# Fitting a minibinder to the strands and helices of an arginine repressor

A surface built from strands, loops and helices poses several chemical problems at once. A partner must satisfy the backbone groups it covers, match the shape of nonpolar patches and accommodate charges that would otherwise sit in water. This site on the arginine repressor from Oscillospiraceae presented all three problems to a 71-residue minibinder.

Target sequence: MKATRHAKILELIQNHTVTTQEELQTLLEGCGFYATQATISRDIRELRLVKVLSPGGLYYYTQNTAAPADTLQLSGDSVFMRSIRSVDCAGNIVVIKTHSAMASAVCEAVDNSNRPEILGTIAGENTIFVLLKTEHFADEFCNHLRELMKKNLSR

Starting binder sequence: SAYLPVRARNKYSGEIIEIRIPVEELSVEVLRAAMRLRALLEEQPPSDGLGPEAREAHRELLRAQERVRAQ

Structure prediction before any mutation:
Amino acid sequence: MKATRHAKILELIQNHTVTTQEELQTLLEGCGFYATQATISRDIRELRLVKVLSPGGLYYYTQNTAAPADTLQLSGDSVFMRSIRSVDCAGNIVVIKTHSAMASAVCEAVDNSNRPEILGTIAGENTIFVLLKTEHFADEFCNHLRELMKKNLSR
Amino acid sequence: SAYLPVRARNKYSGEIIEIRIPVEELSVEVLRAAMRLRALLEEQPPSDGLGPEAREAHRELLRAQERVRAQ
Repeated sequence: MKATRHAKILELIQNHTVTTQEELQTLLEGCGFYATQATISRDIRELRLVKVLSPGGLYYYTQNTAAPADTLQLSGDSVFMRSIRSVDCAGNIVVIKTHSAMASAVCEAVDNSNRPEILGTIAGENTIFVLLKTEHFADEFCNHLRELMKKNLSR
Repeated sequence: SAYLPVRARNKYSGEIIEIRIPVEELSVEVLRAAMRLRALLEEQPPSDGLGPEAREAHRELLRAQERVRAQ
């Protein structure tokens, strides 16, 4: 029953532009599947469906199979490096200051770098604290970011 | 194709809406516009589409992306 309902949900979102959970419920009822909103909400999470805003301004549910994490890593050519105003370190903490409202995007890029020397991050509106395991790692990371920032200044 | 997912959790419905920005269209201007749109989507009453402020912010995002493509 659940596996059959999940297969139908995937078919429906591929064949229709489904914008709401109520619409999905209605379509499922038309196919003989009577499920509560709570069940459909759980199905959406289990199937890893996402609600996406299209360039045309319409919402739709789709299956999220993309793996975008690698494109968010900090690199010398990335726009995330251009969003950084300054980098400093204090002990085992690296402090990154960004243009206004950009800290969360830059922080996500840091988290997606999957560096094992990073214990965690905290982001405010325009400041990020990156906690590293040791002062040595913090110094290395800080210097690395500064070198990447120097390369981006020529742009 | 690679993209930056920008996620907005609506405070009224709890729904998460994803804005997808191709990595070739990223810039500081595009990211600022995307973050503005995200904030508006988090605050707007639930609906089947964009409210007036979110629609305007979406147009600003599209214009910023077009400027990157034109370079």

Every structure and outcome here was a computational prediction, and nothing was measured in a laboratory. Each step applied one or two substitutions to the working design, the best binder predicted up to that point.

## The strand pairing and the Phe80 patch

The first step combined R20K and L31V. Binder Arg20, in the second strand, lay against target Val52, while binder Leu31, in the first helix, touched target Val79, Phe80 and Met102. The variant was a poorer predicted binder and was set aside. Lysine kept the Val52 contact, but the shorter valine held only Met102. Lost nonpolar contact may have contributed, although neither substitution was tested alone.

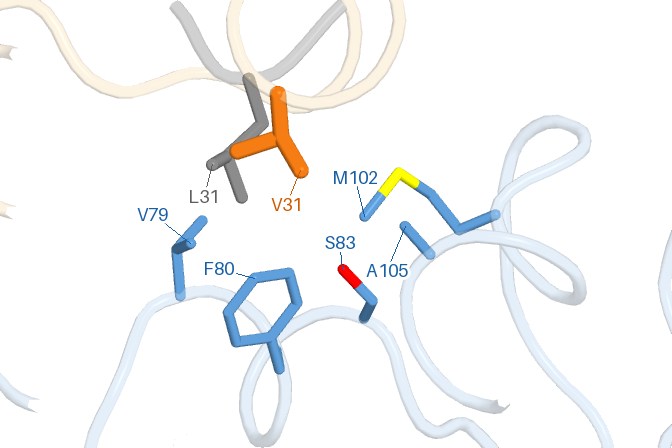
L31V is shown with the old side chain in gray, the new one in orange, and target Val79, Phe80, Ser83, Met102 and Ala105 in blue. In every panel, a dashed line is a polar contact in that particular model; some don't hold up in repeat predictions, and the text doesn't count them.

L31V was next paired with I16L, at a second-strand position that only grazed target Lys51. This combination was predicted to be neutral and was not kept. Binder Leu16 brushed target Val50 and Lys51, and Val31 again gave up target Val79 and Phe80. That loss was tolerable here, suggesting either that R20K had contributed to the earlier penalty or that I16L compensated.

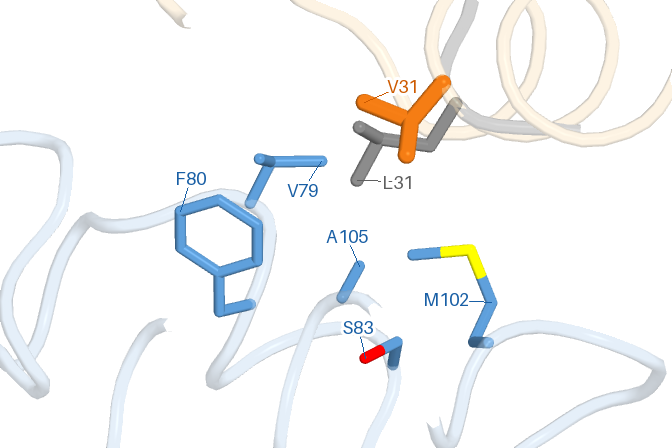
L31V is shown among target Val79, Phe80 and Met102.

I16R and R32Y followed, replacing the same peripheral isoleucine and a first-helix arginine that touched target Met102 and hydrogen-bonded to the backbone of target Ser100. The calculation was indifferent to the pair, so the starting design remained. Binder Arg16 made a backbone hydrogen bond with target Lys51, Tyr32 rested on target Ser100, and binder Arg7 gained a salt bridge to target Glu108. Gains and losses may have canceled.

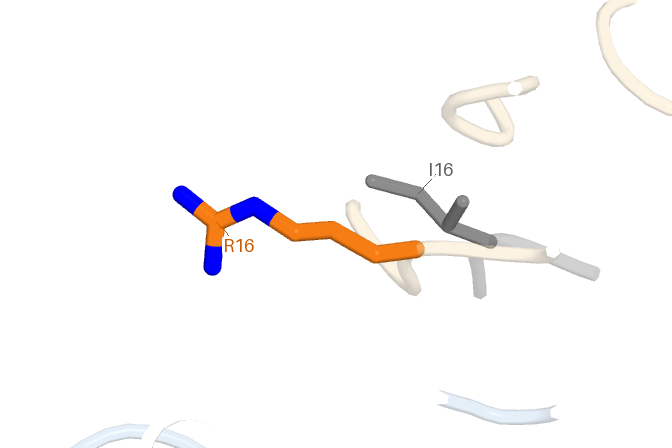
I16R is shown with no target residue close enough to be drawn.

## The turn around Pro55 and the strand bearing Tyr59

The next step made L26V and H58Y. Binder Leu26, in a loop, touched target Val79, and His58, in the second helix, lay against target Leu53 and Pro55. The pair was disfavored by the calculation. Tyrosine kept the histidine's contacts, reached target Gly57 and hydrogen-bonded to the backbone of Ser54 and Pro55. However, valine scarcely reached Val79, and binder Leu31 lost target Phe80. The nonpolar losses may have outweighed the added hydrogen bonds.

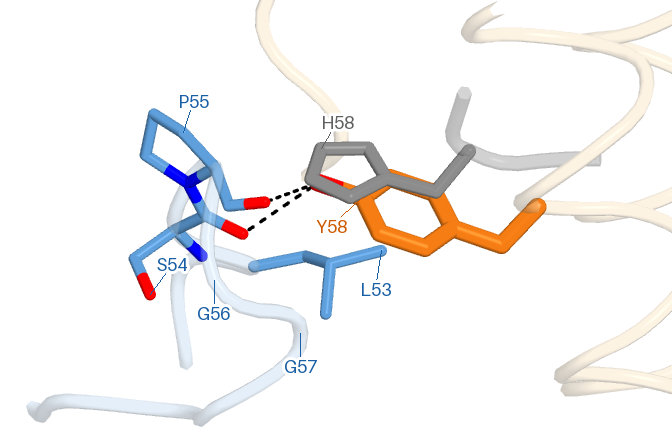
H58Y is shown beside the target segment from Leu53 to Gly57.

L41I and D48P changed a first-helix leucine that skimmed target Tyr59 and a loop aspartate that rested on target Thr20. The result was a better predicted binder and became the working design. Binder Ile41 remained marginal, but Pro48 formed a backbone hydrogen bond with target Tyr59. Binder Gln44 also bonded to that tyrosine, and the backbone of binder Leu50 paired with target Gly57, although binder Glu15 lost its bond to target Tyr61. Proline restricts the backbone and could have settled the loop, but removing the aspartate or changing position 41 might equally have helped.

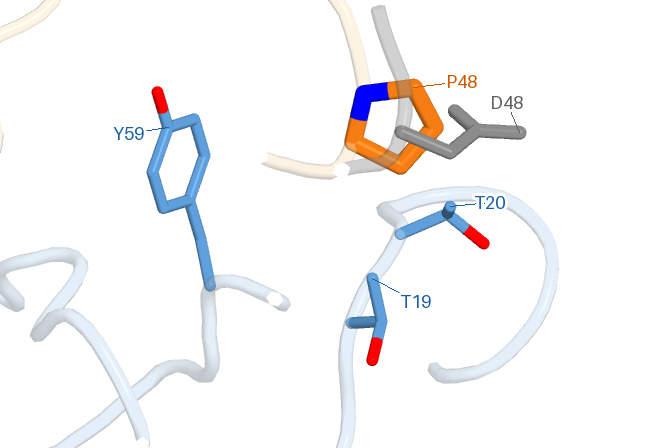
D48P is shown with target Thr19, Thr20 and Tyr59.

P48V then replaced this proline, together with L62Y at a second-helix position lightly touching target Pro55. The predicted effect was neutral, and neither was retained. Valine preserved the backbone bond to target Tyr59 and added contact with target Thr19, while the new tyrosine found no steady partner. The loop's bond to the target apparently did not require a proline ring.

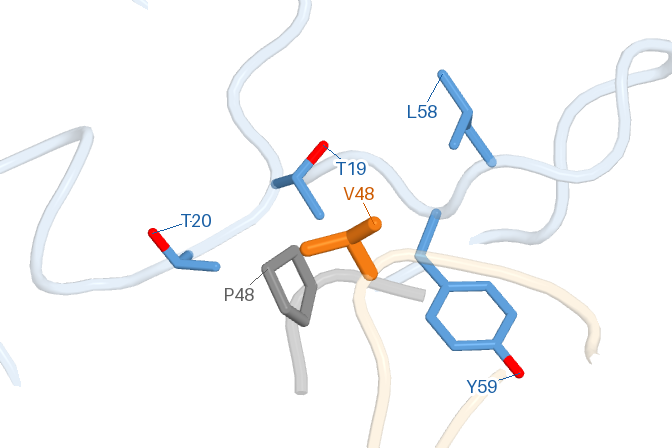
P48V is shown with target Thr19, Thr20, Leu58 and Tyr59.

L50F was tested alone. This loop leucine lay against target Leu53, Gly57 and Tyr59, with its backbone bonded to Gly57. The substitution was predicted to be deleterious. Phenylalanine touched the same residues, but the Gly57 bond disappeared, as did those from binder Gln44 and Pro48 to target Tyr59. The larger ring probably displaced the loop from the close approach that hydrogen bonds require.

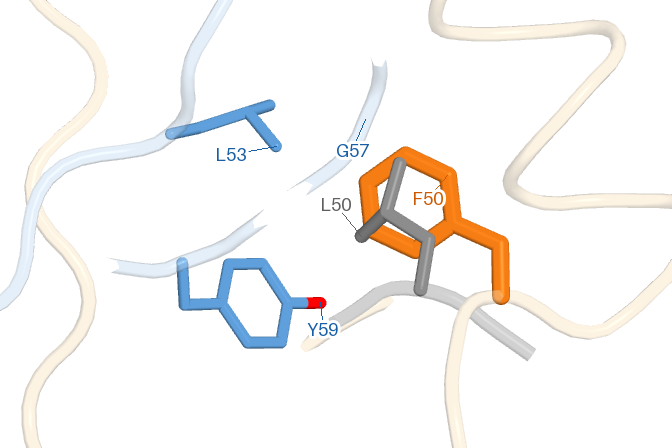
L50F is shown against target Leu53, Gly57 and Tyr59.

H58L exchanged the histidine resting on target Leu53 and Pro55 for an aliphatic residue. The variant was a comparable predicted binder, and histidine stayed. Leucine only skimmed the turn, while elsewhere binder Pro5, Met35 and Leu37 gained contacts and Leu4 lost target Leu72. The histidine's packing seemed dispensable, or at least replaceable by small adjustments.

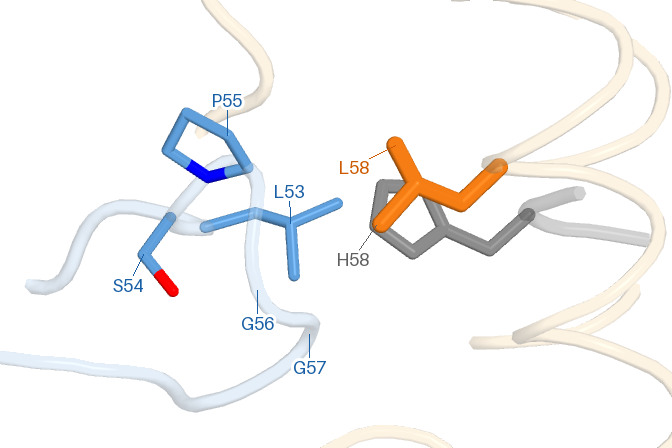
H58L is shown beside target Leu53, Ser54, Pro55, Gly56 and Gly57.

## The binder's strands and their flanking contacts

P5M and I17V altered both binder strands, where Pro5 touched target Leu72 and Ile17 touched target Lys51 and Tyr59. The calculation disfavored the combination. Methionine met target Pro68 instead, and valine kept Tyr59 but traded Lys51 for Leu53. Either a more flexible first strand or a smaller side chain on the second could have been responsible.

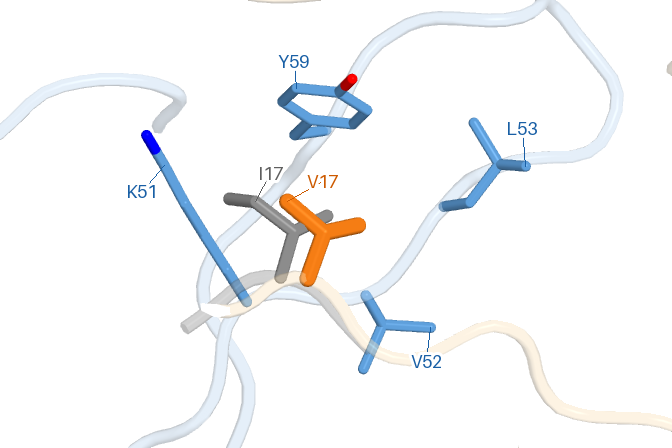
I17V is shown with target Lys51, Val52, Leu53 and Tyr59.

A2R came with R38K. Binder Ala2, near the amino terminus, touched target Thr71, whereas Arg38 in the first helix had no lasting contact. The pair was predicted to be beneficial and was carried forward. Arg2 lay on target Ala69, and Lys38 formed a salt bridge with target Glu108. Binder Tyr3 gained contact with target Pro68 and a hydrogen bond to Asn64, and the binder's Arg7 backbone bonded to Glu108, while its Leu4 and Leu26 lost some packing. Better pairing of the target carboxylate was a plausible reason, though the credit could not be divided.

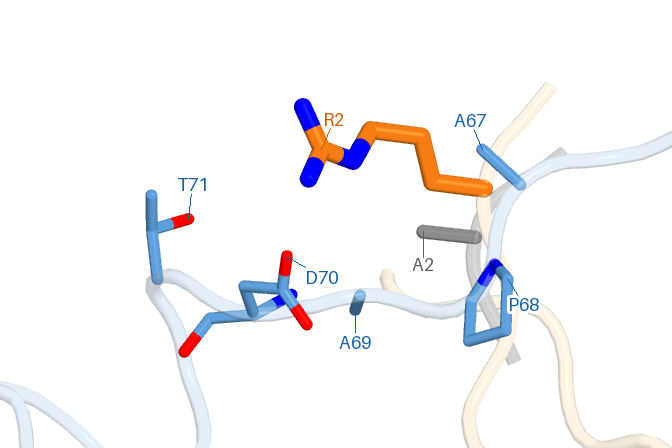
A2R is shown beside the target segment from Ala67 to Thr71.

The next step joined L31Y and L62R. Binder Leu31 now touched target Val79, Phe80, Met102 and Ala105, and Leu62 still grazed target Pro55. This gave a poorer predicted binder. Arginine remained peripheral, the new tyrosine lost Val79, and binder Tyr3 lost its interactions with target Asn64, Pro68 and Ala69. A large ring bearing a hydroxyl may have fitted the nonpolar patch badly, although an effect of the added charge was not excluded.

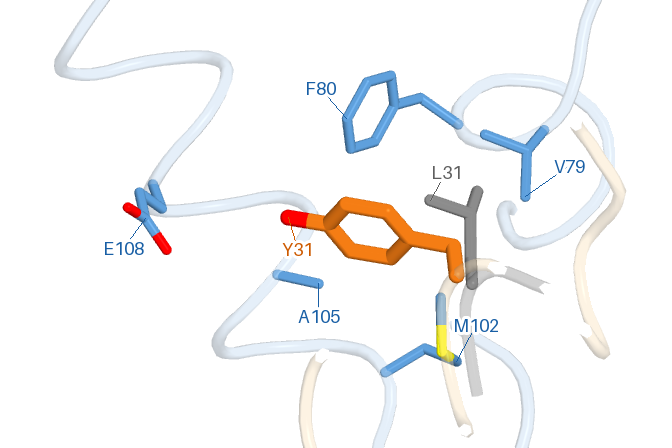
L31Y is shown among target Val79, Phe80, Met102, Ala105 and Glu108.

R7T was combined with L50F. In the first strand, binder Arg7 hydrogen-bonded to target Asn112 and, through its backbone, to Glu108; the loop leucine still met target Leu53, Gly57 and Tyr59. The pair was strongly disfavored by the calculation. Threonine kept only the backbone bond, the loop again lost its bonds to Gly57 and Tyr59, and binder Arg20 lost one to target Asn64. R7T probably compounded the cost seen for L50F alone, though the working design had changed in between.

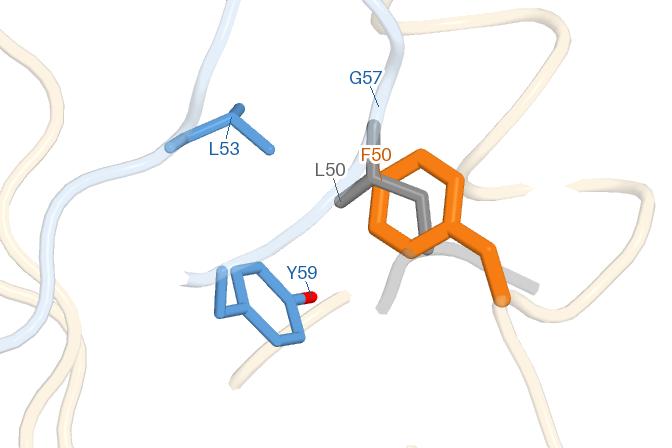
L50F is shown with target Leu53, Gly57 and Tyr59.

R20F and L31Y replaced the arginine that touched target Val52 and bonded to Asn64, along with the leucine on the target's Phe80 patch. The variant was a far poorer predicted binder. Phenylalanine kept Val52 but could not supply the hydrogen bond. Tyrosine bonded to the backbone of target Ala105 yet lost Val79 and Phe80, and binder Tyr3 again shed contacts. Disturbing both regions apparently outweighed the gains, which included a salt bridge from binder Arg7 to target Glu108.

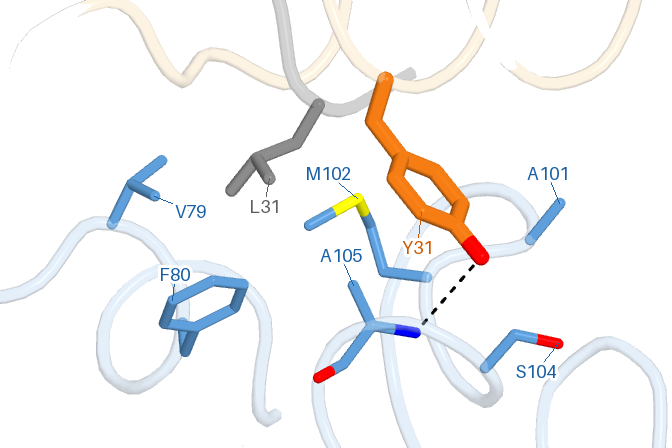
L31Y is shown with target Val79, Phe80, Met102 and Ala105.

## The helical face around Glu108

L4F changed a single first-strand leucine, which rested on target Phe80. It was strongly favored by the calculation and entered the working design. Phenylalanine kept Phe80 and extended to target Glu108 and Ala109, although binder Tyr3 lost its bond to target Asn64. The broad ring probably filled space between the two target helices that leucine had left open.

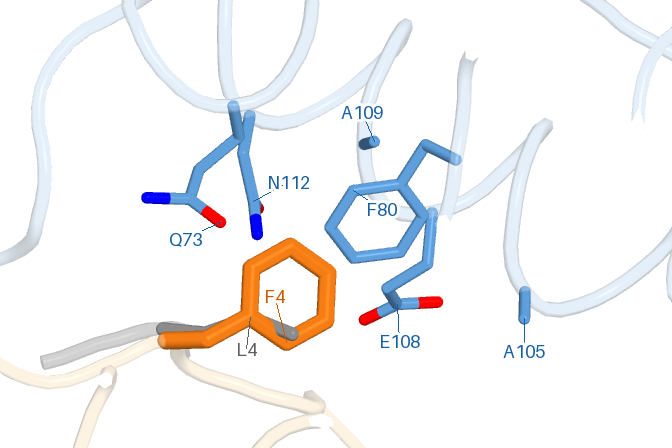
L4F is shown among target Phe80, Ala105, Glu108, Ala109 and Asn112.

F4P replaced that ring, while V23F enlarged a loop valine that just reached target Ala69. Together they were predicted to be strongly deleterious. Proline retained only target Phe80, and binder Pro5 and Val6 lost their packing against target Asn112 and Glu108, respectively. Binder Phe23 found target Ser78. The result was consistent with a need for the ring at position 4, although V23F may have shared the blame.

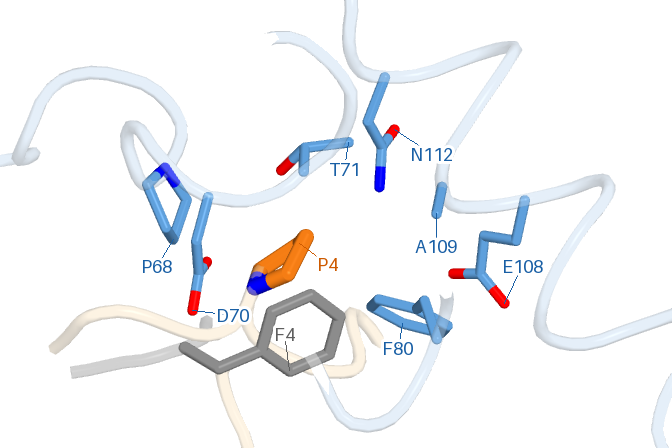
F4P is shown with target Pro68, Phe80, Glu108, Ala109 and Asn112.

M35E altered a first-helix methionine lying across target Ser104, Ala105 and Glu108. It produced a much poorer predicted binder. Glutamate held only Ser104, and binder Val6 also lost contact with target Glu108. The likely costs were lost nonpolar packing and repulsion between neighboring carboxylates.

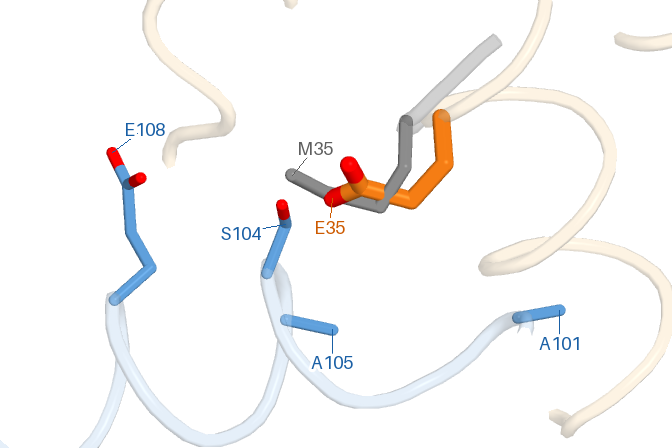
M35E is shown against target Ala101, Ser104, Ala105 and Glu108.

## The rim near Lys51 and Ala69

E15D shortened a second-strand glutamate that formed a salt bridge with target Lys51. The substitution was predicted to be neutral and was not adopted. Aspartate preserved the bridge and added hydrogen bonds to target Gln21 and Tyr61. Either acid seemed sufficient, perhaps because the extra bonds merely replaced bonds to water.

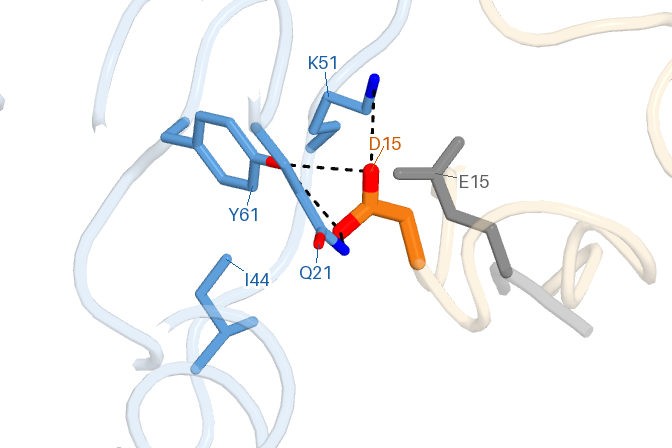
E15D is shown with target Gln21, Ile44, Lys51 and Tyr61.

V23E placed a charge on the binder loop where valine brushed target Ala69. The calculation showed no clear preference, and valine stayed. Glutamate made the same glancing contact, presumably leaving its charge in solvent.

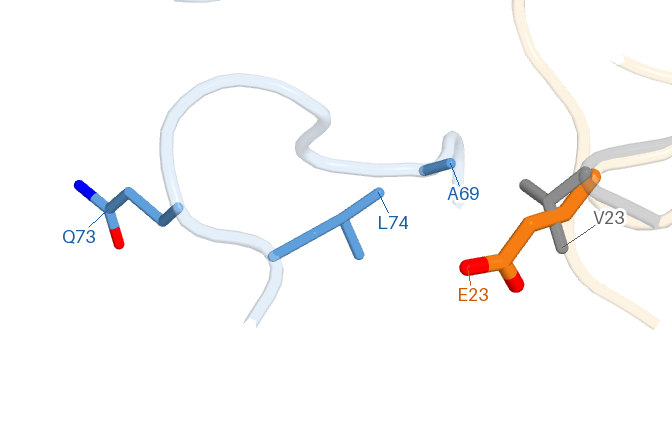
V23E is shown near target Ala69, Gln73 and Leu74.

## The interface as a whole

The best design carried A2R, L4F, R38K, L41I and D48P. It was a far better predicted binder than the starting design, and its interface was modelled with confidence.

Final binder sequence: SRYFPVRARNKYSGEIIEIRIPVEELSVEVLRAAMRLKALIEEQPPSPGLGPEAREAHRELLRAQERVRAQ

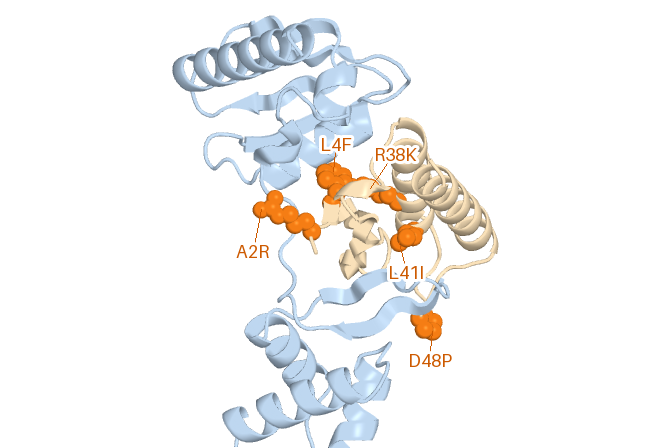
The final complex is shown with the target in pale blue, the binder in pale orange, and side chains that differ from the start as orange spheres.

On the target's helices, the predictions favored nonpolar side chains of the appropriate size. The clearest evidence supported binder Phe4, spanning target Phe80, Glu108 and Ala109, and binder Met35, lying over target Ser104, Ala105 and Glu108. Paired substitutions gave more tentative support to leucine at binder position 31, lysine at 38 opposite target Glu108, and arginines at 2, 7 and 20.

Along the target's strands, the favored design relied on backbone hydrogen bonds, from binder Glu18 to target Lys51 and Leu53 and from the binder loop to target Gly57 and Tyr59. That loop accepted proline or valine at position 48 and preferred leucine to phenylalanine at 50. Either acid served at binder position 15, while positions 16 and 23 showed some latitude.

The predictions argued against a negative charge at binder position 35 and a phenyl ring at 50, and, less certainly, against tyrosine at 31 and proline at 4. Additional hydrogen bonds or salt bridges did not reliably improve predicted binding, particularly when existing nonpolar contacts were lost.